# Mutating a minibinder against a YozE SAM-like domain

The target was a YozE SAM-like domain-containing protein from Bacillaceae, possibly a single domain of it.

Target sequence: MKLNRSGKTSKEFFVSYLKLVMNTQKCSLEVAKEITFDRIFEGQPHCFGKEVYDNFLSAYEEMKESD

Starting minibinder, 78 residues: EEIIEKIARKLRRGAGSPDEIFREIQEAIRRMGGESARTIIRLIRRLLRLVRRLARRSPSARLLVPVLEALEEYYANQ

Co-folded model of the target and the binder:
């Protein structure tokens, strides 16, 4: 099976977006997580499917561990 | 400019992932390091118009709207 490098999209997408939010809003990772959830998911965790939401949570956990 | 046409083609074809396109946008902005913030914001706003138009039919475009809005805000504060 061939790995699609562009297909590893949602975790890296959310890492990049969370960093952008923190820099723009001058806020903590926890606040950025809330902002991201509101802006992207609009309060509906599975609006893009379970996999996308799981990737968002994975990105948050990855960044949280780096603290 | 050419990045806008590239992104438009990818979104219309459903070919690019949101992460790939986000990375391409950041790379394009990085290459504009000698440009004014005003020039960068103009690019972001053109991309926003395109992406918002396509968001009705493209999940990738829908995910890119908040990205471009955050980028616009970031560079407006520079």
């Amino acid at each position: 099976m061939k790995l699609n490098r562009s297909g590893k999209t949602s975790k890296e997408f959310f890492v990049s977006y969370l960093k952008l939010v923190m820099n723009t809003q001058k806020c903590s990772l926890e606040v950025a997580k809330e902002i991201t959830f509101d802006r992207i998911f609009e309060g509906q965790p599975h609006c893009f499917g379970k996999e996308v939401y799981d990737n968002f949570l994975s990105a948050y956990e990855e960044m949280k561990e780096s603290d | 400019e050419e990045i806008i046409e590239k992104i438009a083609r990818k979104l219309r074809r459903g070919a690019g992932s949101p992460d790939e396109i986000f990375r391409e946008i950041q790379e394009a902005i990085r290459r504009m390091g000698g440009e004014s913030a005003r020039t960068i914001i103009r690019l972001i706003r053109r991309l926003l118009r395109l992406v918002r138009r396509l968001a009705r039919r493209s999940p990738s475009a829908r995910l890119l709207v908040p990205v471009l809005e955050a980028l616009e805000e970031y560079y407006a504060n520079q």

The site was largely helical. It offered the target's Phe13, Tyr17, Leu20, Ile40 and loop residue Phe48 for packing, alongside polar groups such as Glu12, Gln25 and Arg39. The binder faced it mainly with helices 2 and 4. All structures and binding effects described here came from computation, not measurement.

## F22S

F22S was predicted to weaken binding to the target. In binder helix 2, Phe22 had rested against the target's Phe13, Ser16 and Tyr17, whereas serine reached only Phe13. A small polar group presumably left this aromatic patch poorly covered.

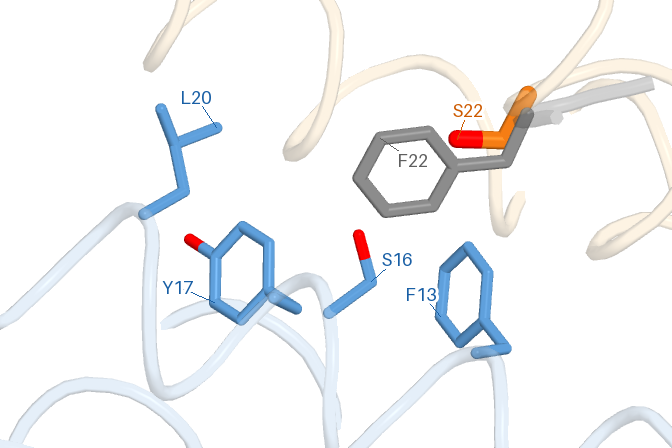
F22S, with the old side chain gray, the new one orange, and target Phe13, Ser16, Tyr17 and Leu20 blue. Each close-up shows one of several predicted models, with close polar atoms joined by dashes; some don't hold up in repeat predictions, and the text doesn't count them.

## L71G

L71G seemed to diminish predicted affinity severely. Leu71 in binder helix 4 had met target Leu20, but the glycine variant could not be placed reliably on the target. Glycine may have both removed hydrophobic packing and loosened the helix.

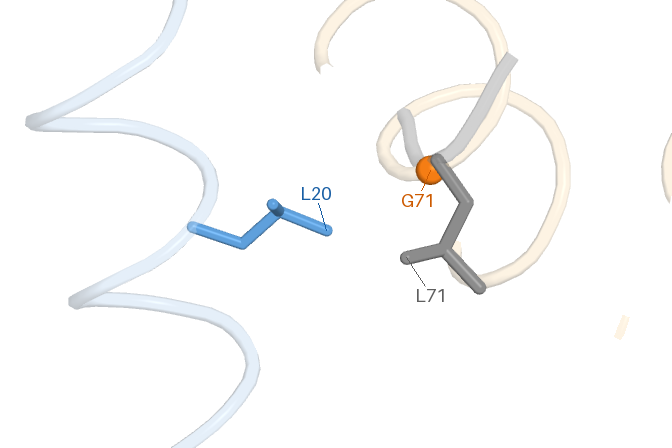
L71G beside target Leu20.

## P66N

The P66N mutation spared predicted affinity. Like proline, asparagine at this helix 4 position touched target Tyr17 and Ile40, and it added a hydrogen bond to the backbone of target Arg39. That bond brought no evident advantage, and the starting design remained the best so far.

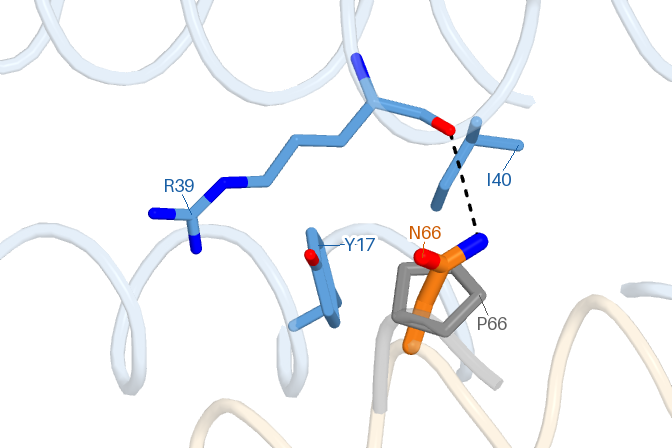
P66N with target Tyr17, Arg39 and Ile40.

## A70T

The A70T variant's computed affinity rose above that of the starting design. In helix 4, Ala70 had touched only target Leu20. Threonine packed against target Tyr17, Leu20 and Val21 and hydrogen-bonded to Tyr17 and Arg39. Its methyl and hydroxyl groups apparently suited this partly oily, partly polar surface. Elsewhere, binder Asp19 left the similarly charged target Glu12 and bonded to target Ser10. A70T was carried forward.

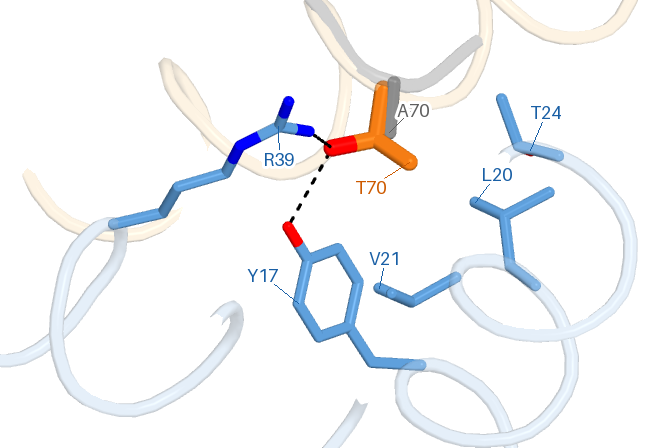
A70T among target Tyr17, Leu20, Val21 and Arg39.

## P18L

With P18L engineered in, the binder was a looser predicted partner than the best design so far. Pro18 in helix 2 had only grazed target Lys8, Thr9 and Phe13. Leucine settled against Phe13, but binder Leu63 lost contact with target Thr9 and Phe13, suggesting that the added bulk disturbed neighbouring packing.

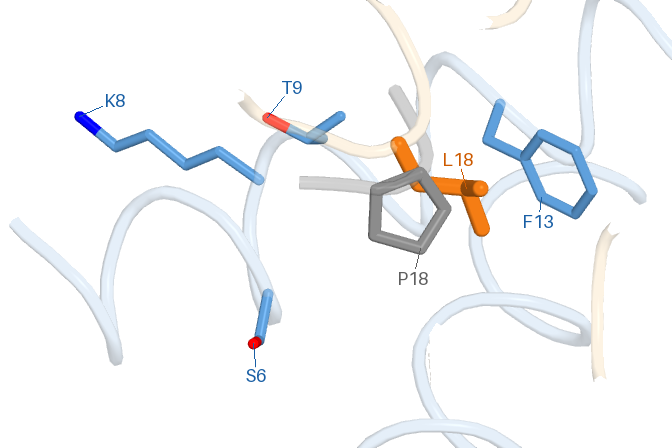
P18L near target Lys8, Thr9 and Phe13.

## P18I+L71I

P18I+L71I weakened modelled binding. Binder Ile18 made fuller contact with target Thr9 and Phe13, but Ile71 scarcely reached target Leu20, and binder Arg62 lost a salt bridge to target Glu42. Isoleucine branches closer to the backbone than leucine and may have fitted position 71 poorly, although either mutation could have been responsible.

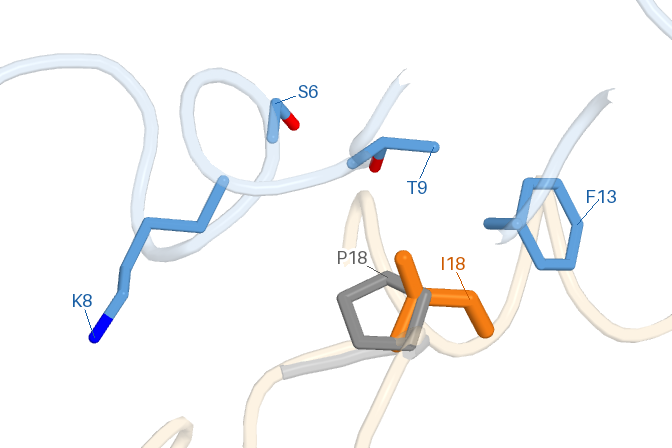
P18I near target Lys8, Thr9 and Phe13.

## G16Q

G16Q seemed to leave predicted affinity intact. Gly16, in a binder loop, had merely brushed target Ser6, and glutamine found no lasting partner, so little changed at the interface.

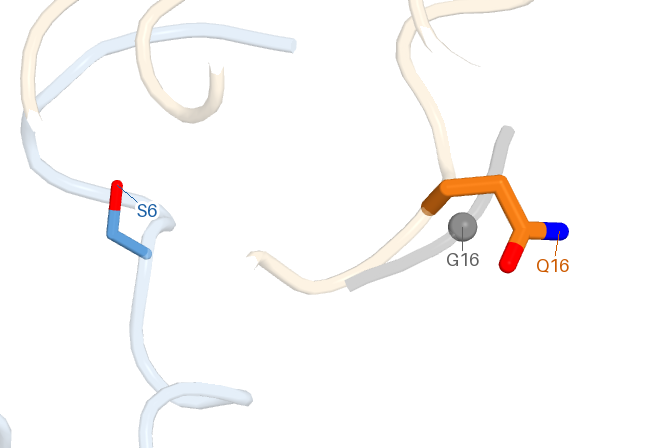
G16Q with target Ser6.

## E73S

The E73S mutation compromised computed affinity. Glu73 in helix 4 had formed a hydrogen bond with target Gln25 and a salt bridge with target Arg39. Serine kept neither, probably because it lacked both the reach and the charge. Binder Asp19 also returned to the vicinity of target Glu12.

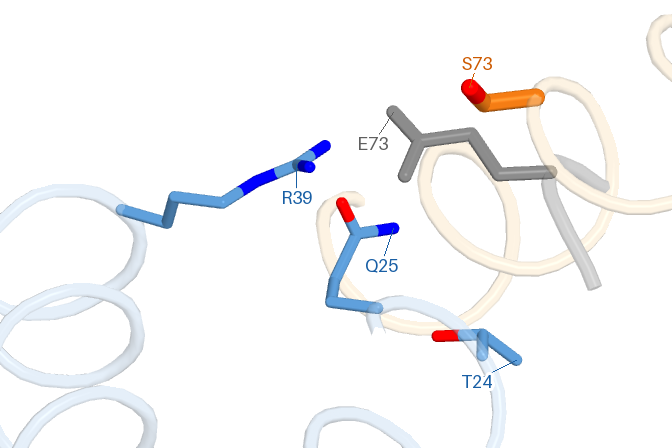
E73S with target Thr24, Gln25 and Arg39.

## P59G+S60A

The P59G+S60A variant's predicted affinity stayed about level with the best design so far. In helix 4, Pro59 had leaned on target Leu3, whereas glycine only skimmed target Phe48. Position 60 made no steady contact either way. The salt bridge from binder Arg62 to target Glu42 disappeared, suggesting that it was dispensable. Neither mutation was retained.

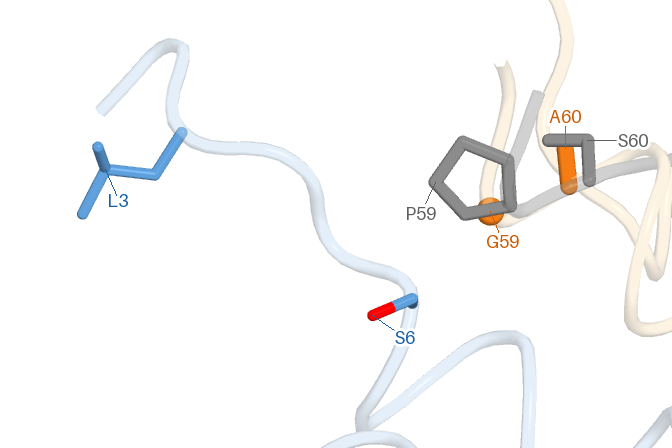
P59G+S60A with target Leu3 and Ser6.

## D19L+P59Q

Engineering in D19L+P59Q made the binder a tighter predicted partner. Asp19 in helix 2 had hydrogen-bonded to target Ser10, while leucine instead lay against target Glu12 and Phe13. Position 59 exchanged target Leu3 for Phe48. The binder shifted, bringing its Pro18 onto target Phe13 and its Phe22 onto target Leu20.

Replacing a charge with a hydrocarbon beside an aromatic ring plausibly helped, but the two mutations were not tested separately. Both joined A70T in the best design so far.

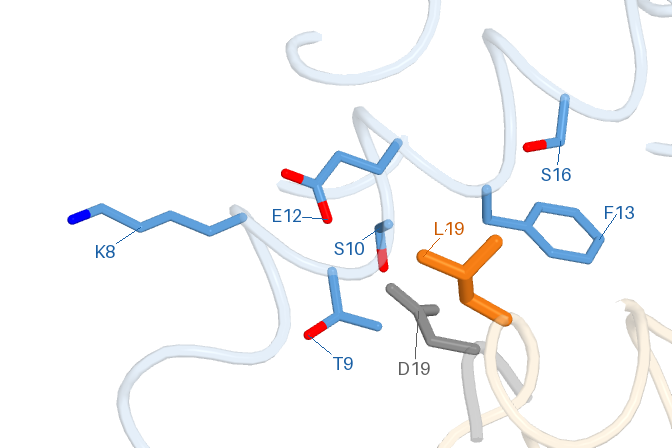
D19L with target Thr9, Ser10, Glu12 and Phe13.

## E2P

E2P greatly strengthened predicted binding. Neither glutamate nor proline at this helix 1 position made steady contact with the target, so the contacts did not explain the gain. Proline is often accommodated at the start of a helix, but an effect on the binder's fold remained conjecture. E2P was carried forward.

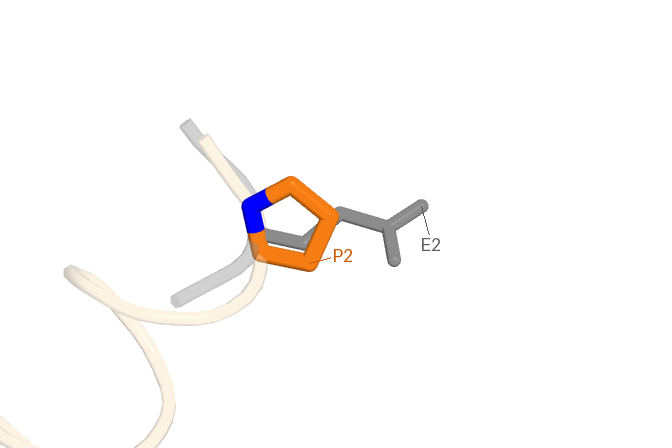
E2P, with no target residue near enough to be drawn.

## Q59M

Q59M appeared to preserve computed affinity and was not kept. Methionine lay against target Phe48 just as glutamine had, suggesting that this contact gained little from a more hydrophobic side chain.

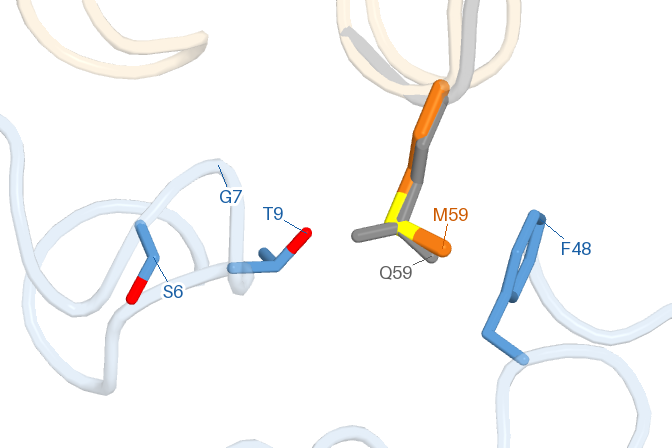
Q59M with target Ser6, Thr9 and Phe48.

## L19D+T70V

The L19D+T70V mutations compromised predicted affinity. Binder Asp19 recovered its hydrogen bonds to target Ser10 but lacked leucine's packing against target Thr9 and Glu12. Valine resembles threonine without the hydroxyl, and binder Val70 packed more widely while losing the hydrogen bonds to target Tyr17 and Arg39. Either exchange could have caused the decline.

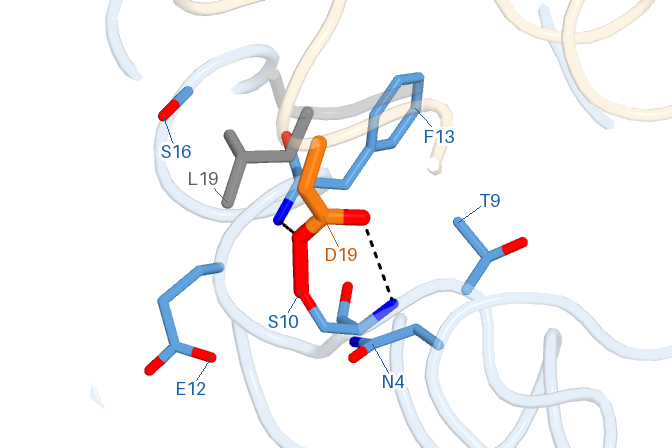
L19D with target Thr9, Ser10, Glu12 and Phe13.

## P66R+Y74H

The P66R+Y74H variant's modelled affinity sank far below the best design so far. Binder Arg66 kept proline's contacts with target Arg39 and Ile40, adding a hydrogen bond to the Arg39 backbone and a salt bridge to target Glu42. Further along helix 4, His74 touched target Thr24 as tyrosine had. These contacts neither explained the loss nor assigned it to one mutation.

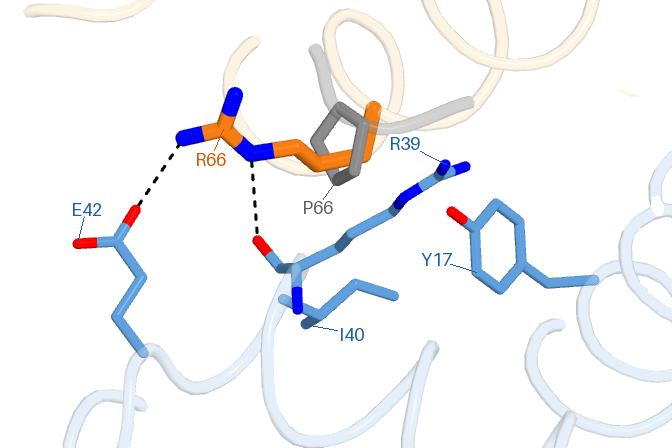
P66R with target Tyr17, Arg39, Ile40 and Glu42.

## S17D+Q59N

With S17D+Q59N, the binder was predicted to be an essentially unchanged partner. Its loop residue 17 still met target Thr9, and residue 59 still met target Phe48. Both contacts apparently tolerated other polar side chains, and the pair was not adopted.

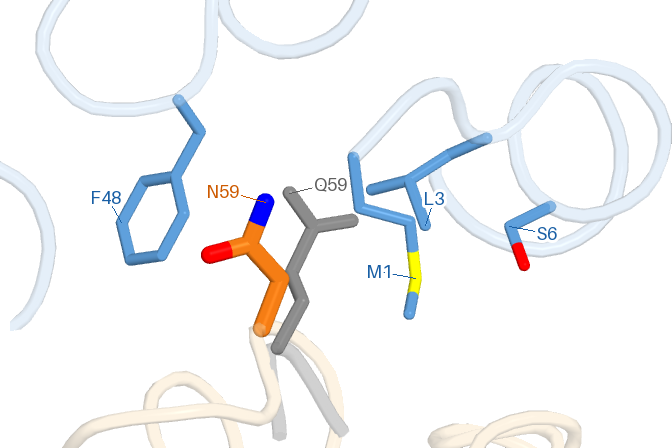
Q59N with target Leu3, Ser6 and Phe48.

## L19I+R62Y

L19I+R62Y weakened computed binding. Binder Ile19 held on to target Glu12 and Phe13 but lost Thr9, while Tyr62 in helix 4 contacted target Phe48 as arginine had. Leucine's shape may have fitted better, although a cost from R62Y could not be excluded.

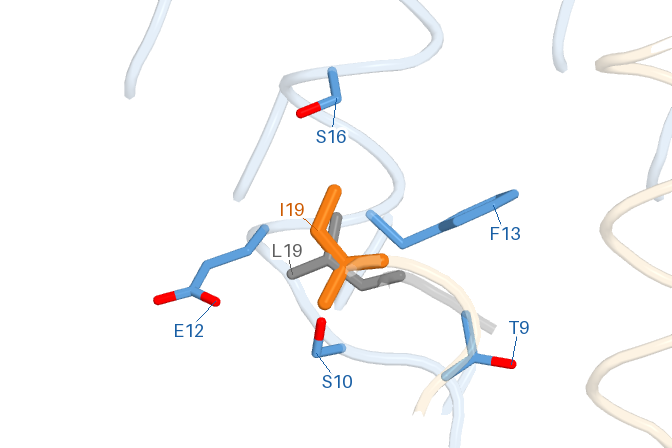
L19I with target Thr9, Glu12 and Phe13.

## I7V

I7V seemed to leave modelled affinity intact. Neither side chain at this helix 1 position engaged the target steadily, and the mutation was not retained.

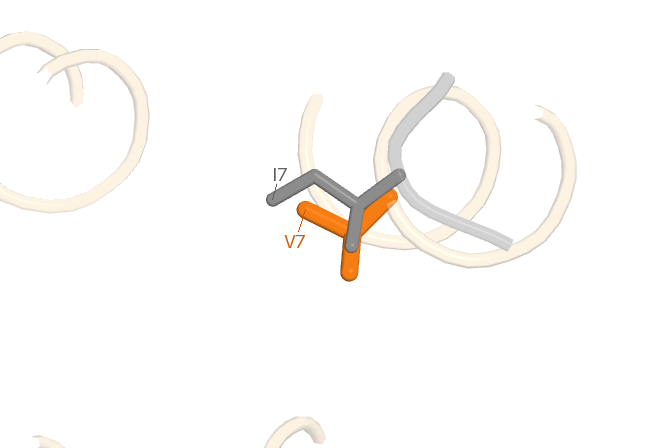
I7V, with no target residue close enough to appear.

## E2P+D19L+P59Q+A70T

The best design overall carried E2P+D19L+P59Q+A70T. It was predicted to bind far better than the starting design, with a confidently modelled interface.

Final sequence: EPIIEKIARKLRRGAGSPLEIFREIQEAIRRMGGESARTIIRLIRRLLRLVRRLARRSQSARLLVPVLETLEEYYANQ

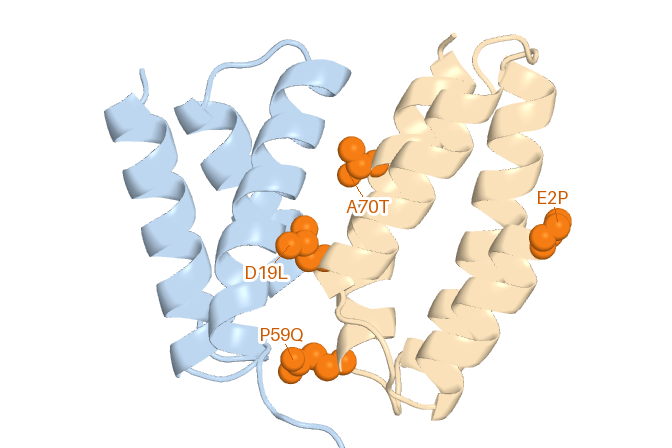
The final complex, with the target pale blue, the binder pale orange and the side chains changed by E2P+D19L+P59Q+A70T as orange spheres.

The predictions favored a binder with a hydrophobic centre: aromatic Phe22 over target Phe13, Tyr17 and Leu20, and Leu71 against target Leu20. Binder Leu63 and Val67 added packing but were never varied. Leucine was favored at binder position 19, although that evidence came only from paired mutations. Beside this centre, the preferred binder residues were Thr70, offering a hydroxyl to target Tyr17 and Arg39, and the long, acidic Glu73, reaching target Gln25 and Arg39. Binder position 59 was tolerant, and proline at position 2 was strongly favored for reasons the contacts did not reveal.

The predictions argued against shrinking binder residues 22, 71 or 73, replacing Pro18 with a bulkier hydrophobic residue, or combining P66R with Y74H, whose extra polar contacts accompanied much weaker computed binding.